A binder for this site must cover greasy side chains where a helix lies beside a strand, while accommodating the strand's polar backbone and the acidic residues nearby. The target is a GNAT family N-acetyltransferase from the Terrabacteria group, and the binder is a nanobody.

Target sequence: MISRFLADESYWAEGRPRDLVERSIANSLNLGLYEDDRQLGFARVVTDRATFAWICDVLILSEARGKGLGTWLMECVIDHPDLHGLRRFMLVTRDAHEVYRRVGFTELPYPSRIMVRQDRSTSG

Starting nanobody: EVQLQASGGGLVQAGGSLRLSCAASRSILDMRFLGWYRQAPGKQRELVASILNDGITIYPDSVKGRFAISRDNAENTVYLQMNSLKPEDTAVYYCNTVDKQKQQFWGQGTQVTVSS

Predicted structure:
């Protein structure tokens, strides 16, 4: 089971219902990063373990940042044997581009080829 | 170029404990990280624990609090202490290391069988 103390705080701060958070975790590959018994970070990956992985959440506690732990956690994800040979890893980041570049991510060469469908409302 | 030998598996009753050892043929200080994985029949191999040189560890929720990874740099050995074992922990356990060039090295597995 995933430690809930900070992952739950982040999910609840985003306004997601608890049952949806628990279901998403149960249907994902999850890694916790620890110093002894203290959780310092968390990663959640949605994947079929055959062709595709989406990196959904990567969280490192603010007091643990600046030590390369985010990069290491991502290396554990990328090098995970269950994810070996996948054609595509994808993610969305607001401001951590350099962390992901260090593990081989690039920006999309053709962003317009990625489409989204919004089911609840149309803005714009 | 790195040889890993895992040992310490066996048959144990539910609730019991085992300690796995993984001896490396070269200094483990040269590795990016070391870890333990397991594979049960008919299932995909899964991470059990991973460790960095400074003692920071990674665990999936399924074993956190029951399993503990540690390392002895002087003996080039990585350990997995497994407590409160359950029948679903039955699997072949493999140690693994990843070098700075992202090459993976795998030991032969050691069988762990947990009886009810």
């Amino acid at each position: 089971m995933i430690s809930r103390f900070l992952a739950d705080e982040s999910y609840w701060a985003e306004g997601r219902p608890r049952d949806l958070v628990e279901r998403s975790i149960a249907n994902s590959l999850n890694l916790g990063l620890y110093e002894d018994d203290r959780q310092l970070g968390f990663a959640r990956v949605v994947t079929d373990r055959a062709t595709f992985a989406w990196i959904c959440d990567v969280l490192i506690l603010s007091e643990a940042r600046g030590k390369g732990l985010g990069t290491w956690l991502m290396e554990c994800v990328i090098d995970h044997p269950d994810l070996h040979g996948l054609r595509r890893f994808m993610l969305v980041t607001r401001d951590a581009h350099e962390v992901y570049r260090r593990v081989g991510f690039t920006e999309l060469p053709y962003p317009s080829r990625i489409m989204v469908r919004q089911d609840r409302s149309t803005s714009g | 170029e790195v040889q890993l030998q895992a040992s310490g598996g066996g048959l144990v009753q539910a609730g019991g404990s085992l300690r796995l050892s993984c001896a490396a043929s070269r200094s483990i200080l040269d590795m990016r990280f070391l870890g333990w994985y397991r594979q049960a029949p008919g299932k995909q191999r899964e991470l059990v624990a991973s460790i960095l040189n400074d003692g920071i560890t990674i665990y999936p929720d399924s074993v956190k609090g029951r399993f503990a990874i540690s390392r002895d740099n002087a003996e080039n050995t990585v350990y997995l202490q497994m407590n409160s074992l359950k029948p679903e922990d039955t699997a072949v356990y493999y140690c693994n290391t990843v070098d700075k060039q992202k090459q993976q090295f795998w030991g032969q597995g050691t069988q762990v069988t947990v009886s009810s």

Numbering is sequential along each chain, with no antibody scheme applied. At the start, the nanobody's CDR2 lies across target strand residues L31 to Y34 and helix residues W72, L73 and C76, while CDR1 reaches target E75. All structures and effects described here are computed predictions, and none is a measurement. Each round mutates the best design so far, called the parent.

Problem: Round 1 makes F33P in CDR1 and N53P in CDR2. What is their effect?

Solution: The pair is predicted to be neutral, and the parent stays. Binder F33 lies against target W72, E75 and C76, whereas proline reaches only C76. Position 53 has no stable contact either way, and framework L47 newly meets target L31. The aromatic ring at 33 appears dispensable, unless other changes offset its loss.

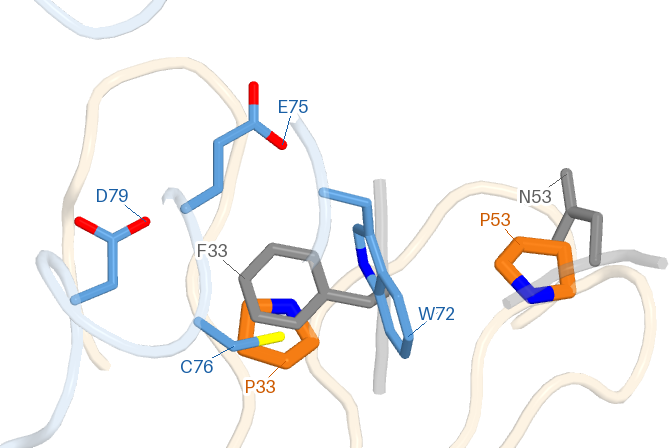
F33P and N53P near target W72, E75, C76 and D79, with old side chains in gray, new ones in orange and target residues in blue. These views use one predicted model apiece and draw its polar contacts as dashes; the text goes by what most predictions agree on, which may be fewer bonds.

Problem: How does the design respond in round 2 to I58W in CDR2 and Q104K in CDR3?

Solution: Predicted affinity falls, and both mutations are dropped. Binder I58 nestles among target L31, L33, W72, L73 and C76, while Q104 only grazes D79 and P81. The variant cannot be placed reliably, so its contacts are unknown. Tryptophan may be too bulky for the hydrophobic hollow between strand and helix.

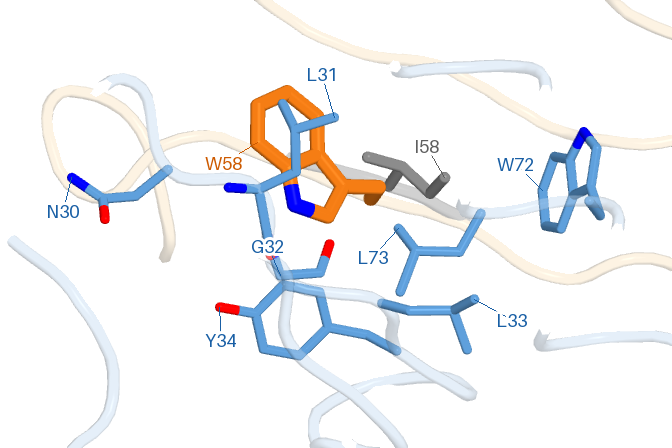
I58W beside target L31, L33, W72 and L73, with the variant superimposed on the parent complex.

Problem: Round 3 puts two acids into CDR2, I51D and T57E. What follows?

Solution: Computed binding goes down, leaving the parent in place. Binder T57 hydrogen-bonds to the backbone of target Y34, and I51 only brushes W72. No dependable binding geometry emerges for the variant. Position 51 usually faces the nanobody's core, where a charge is costly, and glutamate suits a strand less well than threonine, so either could be responsible.

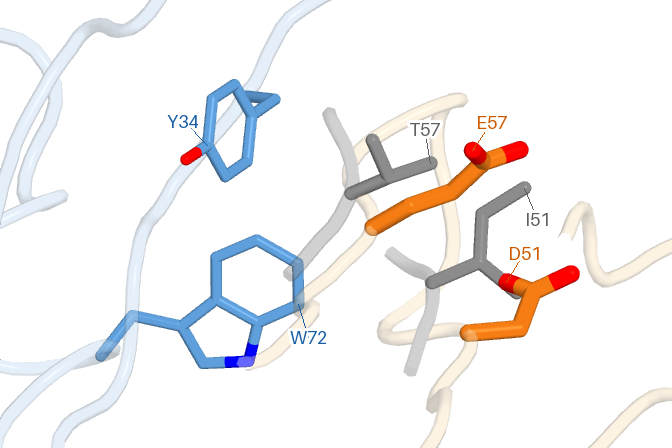
T57E and I51D with target Y34 and W72.

Problem: What do the CDR2 mutations I51F and Y59I do in round 4?

Solution: They are predicted to be deleterious and are not kept. Binder Y59 forms a main-chain hydrogen bond with target G32 and rests against Y34. The variant's placement is uncertain. Isoleucine could offer Y34 less surface, or phenylalanine at 51, a position that hardly meets the target, could distort CDR2 from within.

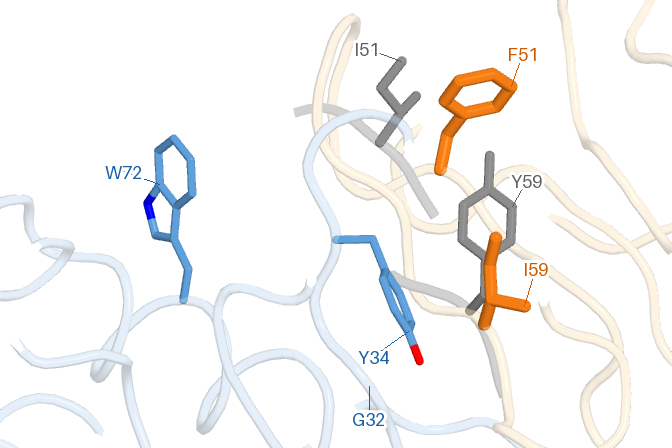
Y59I and I51F with target G32, Y34 and W72.

Problem: Round 5 pairs S50G with L52Y, both in CDR2. How does the variant fare?

Solution: The pair is predicted to diminish binding, so the parent stands. Binder L52 leans on target W72, which S50 just skims, and the variant finds no convincing position. Tyrosine may crowd the tryptophan, or glycine may loosen the binder's strand.

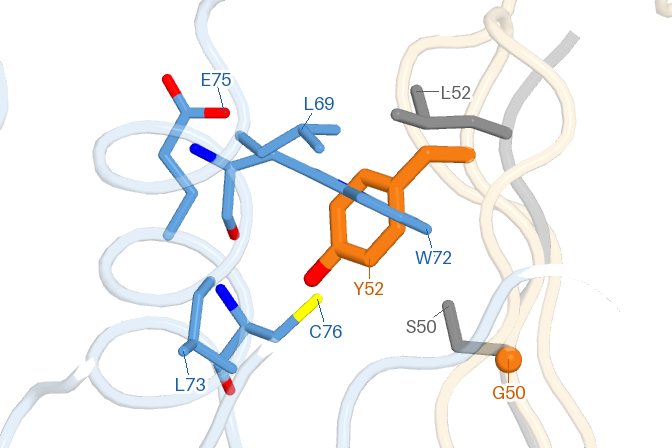
L52Y and S50G near target L69, W72 and C76, with the variant overlaid on the parent complex.

Problem: What happens in round 6, with methionines in CDR2 through S50M and I58M?

Solution: Predicted affinity drops, and neither is retained. The parent's S50 and I58 both lie by target W72, but the variant's contacts cannot be read with confidence. Methionine is hydrophobic, yet its long, flexible chain may fill the hollow less neatly at 58 or take too much room at 50.

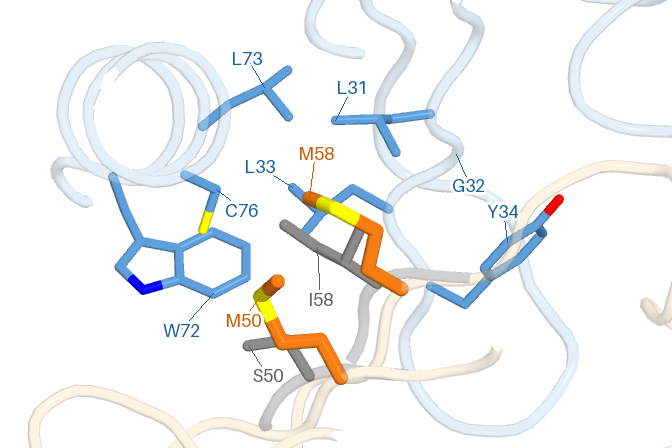
I58M and S50M with target L31, L33, W72, L73 and C76.

Problem: Round 7 tries I51K and I58F in CDR2. What is the result?

Solution: The combination is predicted to be damaging and is discarded. No reliable complex is obtained. A rigid ring replaces binder I58 in the hollow lined by target L31, L33 and L73, and a charge replaces the probably inward-facing I51. Either is a plausible cause.

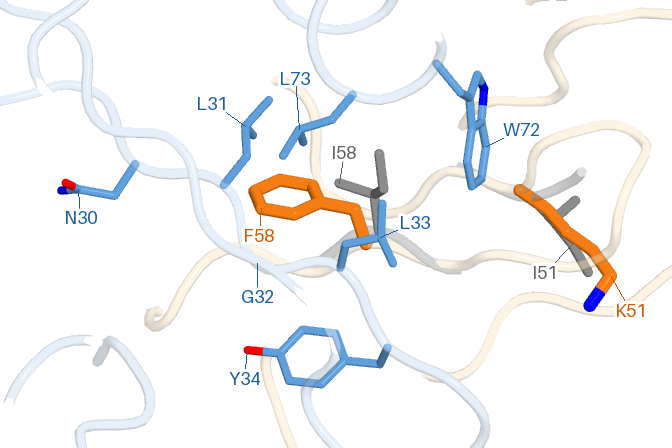
I58F and I51K near target L31, L33, W72 and L73, with the variant superimposed on the parent complex.

Problem: How do the CDR2 mutations L52N and G55S affect the design in round 8?

Solution: Predicted affinity rises sharply, and this variant becomes the parent. Binder N52 lies against target W72 as leucine did, position 55 still has no lasting contact, and L47 gains target L31. These contacts do not explain so large a gain, especially as the L47 contact also appears in round 1. The polar side chains may stabilize the CDR2 turn, but neither can be credited alone.

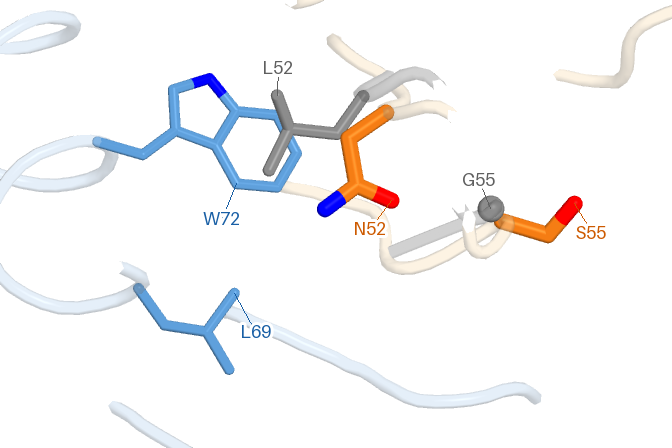
L52N and G55S with target L69 and W72.

Problem: Round 9 changes adjacent CDR2 residues with I56S and T57L. What comes of it?

Solution: Computed binding goes down steeply, and the round 8 parent stays. Binder I56 covers target L33, E35 and W72, while T57 bonds to the backbone of Y34. The variant has no trustworthy placement. Serine would remove much of that hydrophobic cover, and leucine may disturb the neighbouring strand pairing.

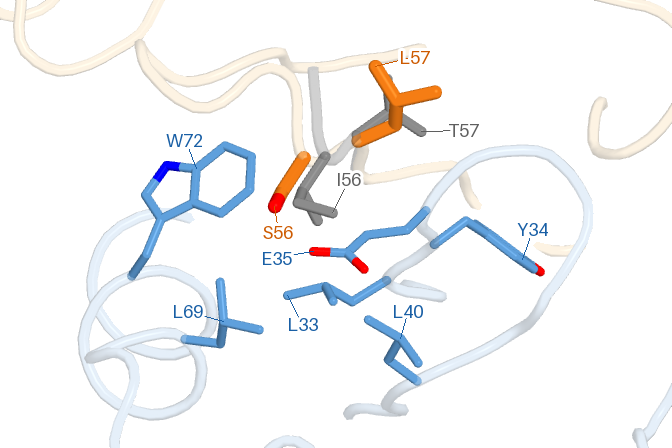
I56S and T57L with target L33, Y34, E35 and W72.

Problem: What is the effect of I56R and Y59E, which add charges to CDR2 in round 10?

Solution: They are predicted to be strongly deleterious and are set aside. In the parent, binder I56 shields target L33 and W72, and Y59 lies along Y34. The variant's position is unresolved. Arginine might in principle reach target E35, but charged groups are probably poor substitutes on these largely nonpolar surfaces.

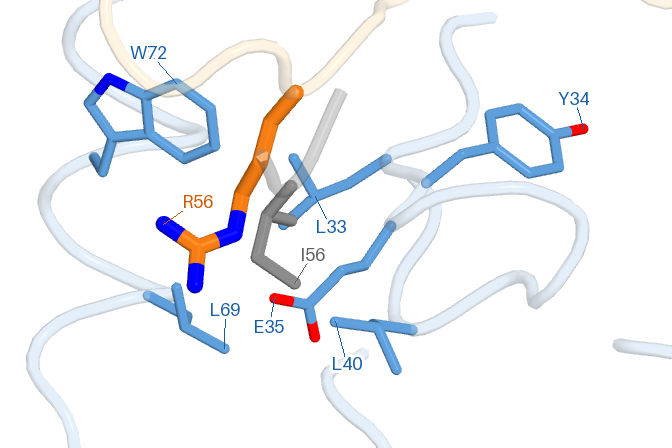
I56R with target L33, E35, L69 and W72.

Problem: Round 11 combines S50F and I58Q in CDR2. How does it compare with the parent?

Solution: Predicted affinity falls a long way, so the parent is unchanged. Binder S50 sits at the fringe of target W72 and C76, beside the hollow that I58 fills. The variant cannot be positioned with confidence. Phenylalanine may not fit at 50, and glutamine would bring an amide among target leucines that offer it no side-chain hydrogen bonds.

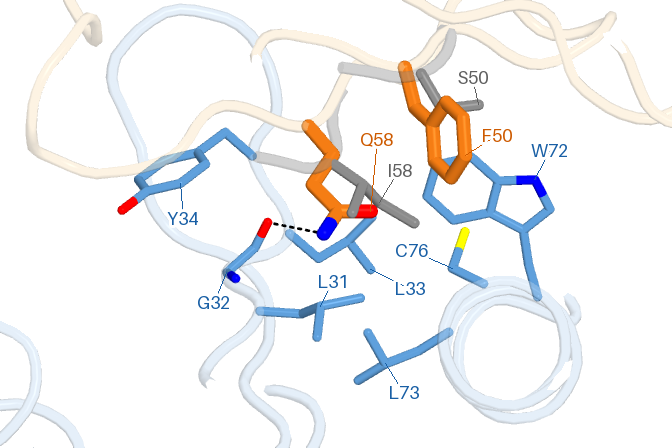
I58Q and S50F with target L31, L33, W72, L73 and C76.

Problem: What do S55T and I56V in CDR2 bring in round 12?

Solution: The pair is predicted to diminish binding greatly and is not carried forward. Binder T55 now grazes target Y34 and E35. V56 keeps L33 and W72 but exchanges E35 for L69. Such small shifts do not account for the size of the loss. Valine may fill the space less fully, or threonine's branch may strain the turn.

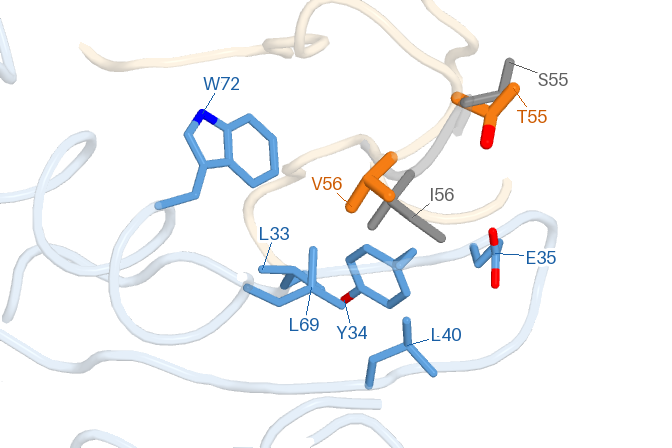
I56V and S55T with target L33, Y34, E35, L69 and W72.

Problem: Round 13 makes F33V in CDR1 and I58L in CDR2. What happens?

Solution: Both together are predicted to be tolerated, with no gain, and the parent stays. Binder V33 meets target W72 as phenylalanine did. L58 loses L31 but retains L33, W72, L73 and C76. Nearby, binder I56 shifts from target L33 to L40, L47 leaves L31, and E46 reaches P81. Leucine shares isoleucine's size and branched, nonpolar character, which probably lets it occupy the same hollow.

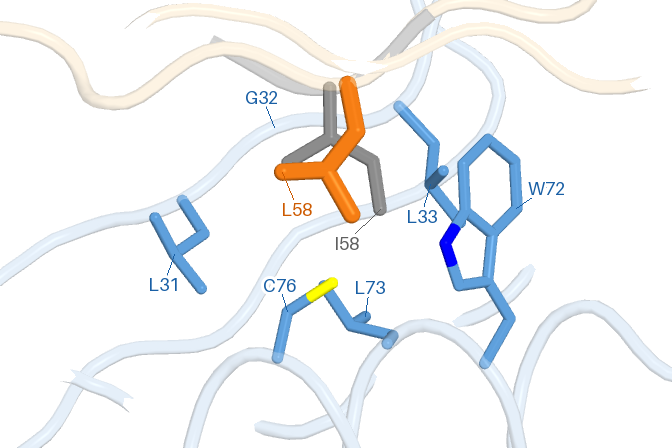
I58L with target L31, L33, W72, L73 and C76.

Problem: How does the design fare in round 14 with S50T and N52D in CDR2?

Solution: Computed binding is essentially unchanged, and neither mutation is adopted. Binder T50 sits more firmly against target W72 than serine did, and D52 keeps asparagine's contact with that ring. The salt bridge from binder R32 to target E75 disappears, as does the contact of L47 with L31. Small polar residues seem acceptable at 50 and 52, and the bridge may not be essential.

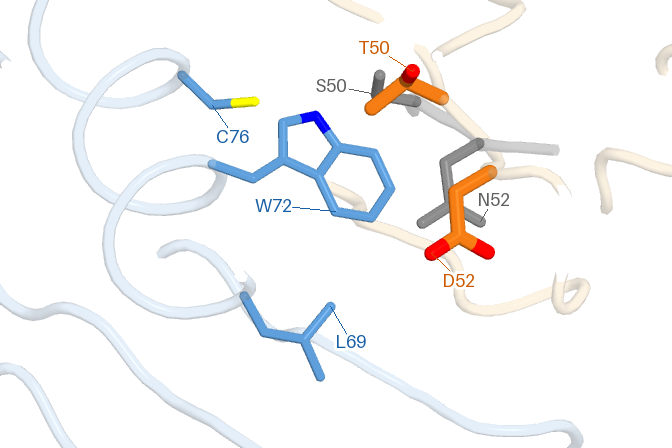
N52D and S50T with target L69, W72 and C76.

Problem: Round 15 introduces R32Y in CDR1 and Y59L in CDR2. What is the outcome?

Solution: Predicted affinity falls, and the parent is retained. Binder Y32 only skims target W72 and E75, where arginine made a salt bridge. L59 preserves both the main-chain bond to G32 and the contact with Y34. The lost bridge is the visible change, but round 14 loses it without a net cost, so a poorer fit of leucine against Y34 may also matter.

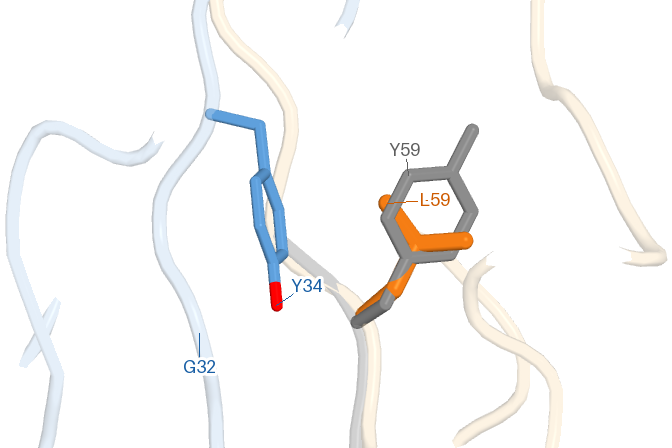
Y59L with target G32 and Y34.

Problem: What do the CDR3 mutations K100F and Q104K do in round 16?

Solution: They are predicted to boost binding, and the variant becomes the parent. Binder Q104 hydrogen-bonds to the backbone of target D79, whereas K104 forms a salt bridge with its side chain. Position 100 makes no persistent contact before or after, and binder Q44 and W106 lose target R49 and P81, respectively. The charge pair is the likeliest explanation, though F100 could act indirectly. Q104K also features in round 2, where I58W may have masked any benefit.

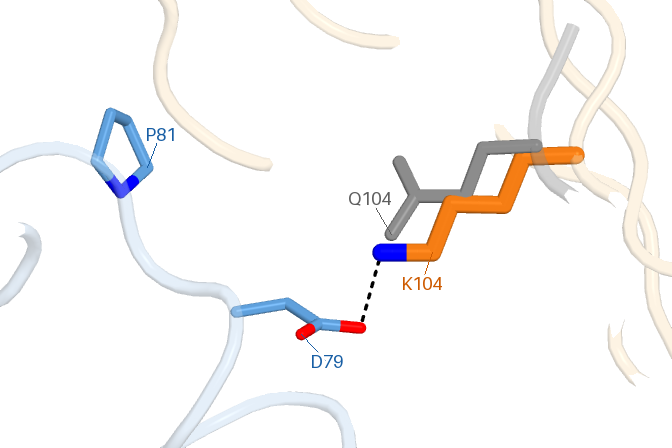
Q104K with target D79 and P81.

The best design overall is that of round 16, carrying L52N, G55S, K100F and Q104K. Its predicted binding is far better than the starting nanobody's, and its modelled interface is moderately confident.

Final nanobody: EVQLQASGGGLVQAGGSLRLSCAASRSILDMRFLGWYRQAPGKQRELVASINNDSITIYPDSVKGRFAISRDNAENTVYLQMNSLKPEDTAVYYCNTVDFQKQKFWGQGTQVTVSS

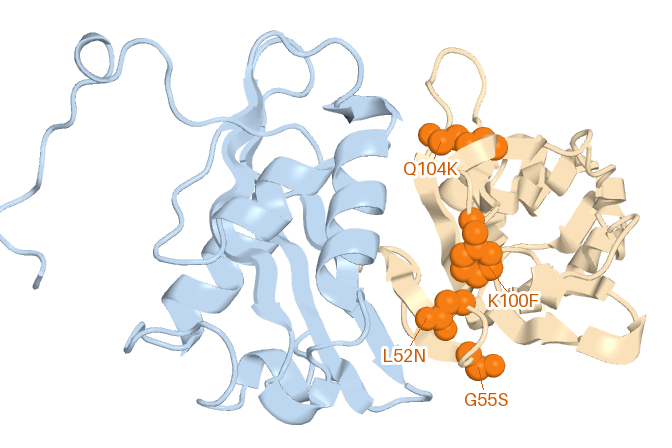
The whole final complex, with the target in pale blue, the binder in pale orange and side chains that differ from the start as orange spheres.

The predictions favor a binder that pairs with the target's strand and covers the hydrophobic surface beside it. Binder T57 and Y59 supply main-chain hydrogen bonds to target Y34 and G32, and every variant replacing either does worse, though always alongside another mutation. Position 58 appears to need a branched aliphatic residue, isoleucine or leucine, between target L33, W72 and L73. Isoleucine is favored at 56, against target L33, L69 and W72.

Around this core, the predictions favor small polar residues at 50 and 52, serine at 55 in company with N52, and the original I51, while position 33 is permissive. At the rim, positive charges suit the target's acids, with binder K104 facing D79 and, less certainly, R32 facing E75. Judging from paired mutations, the things to avoid are aromatic, methionine or polar side chains at 58, bulk at 50 and 52, charge at 51, and smaller or charged residues at 56.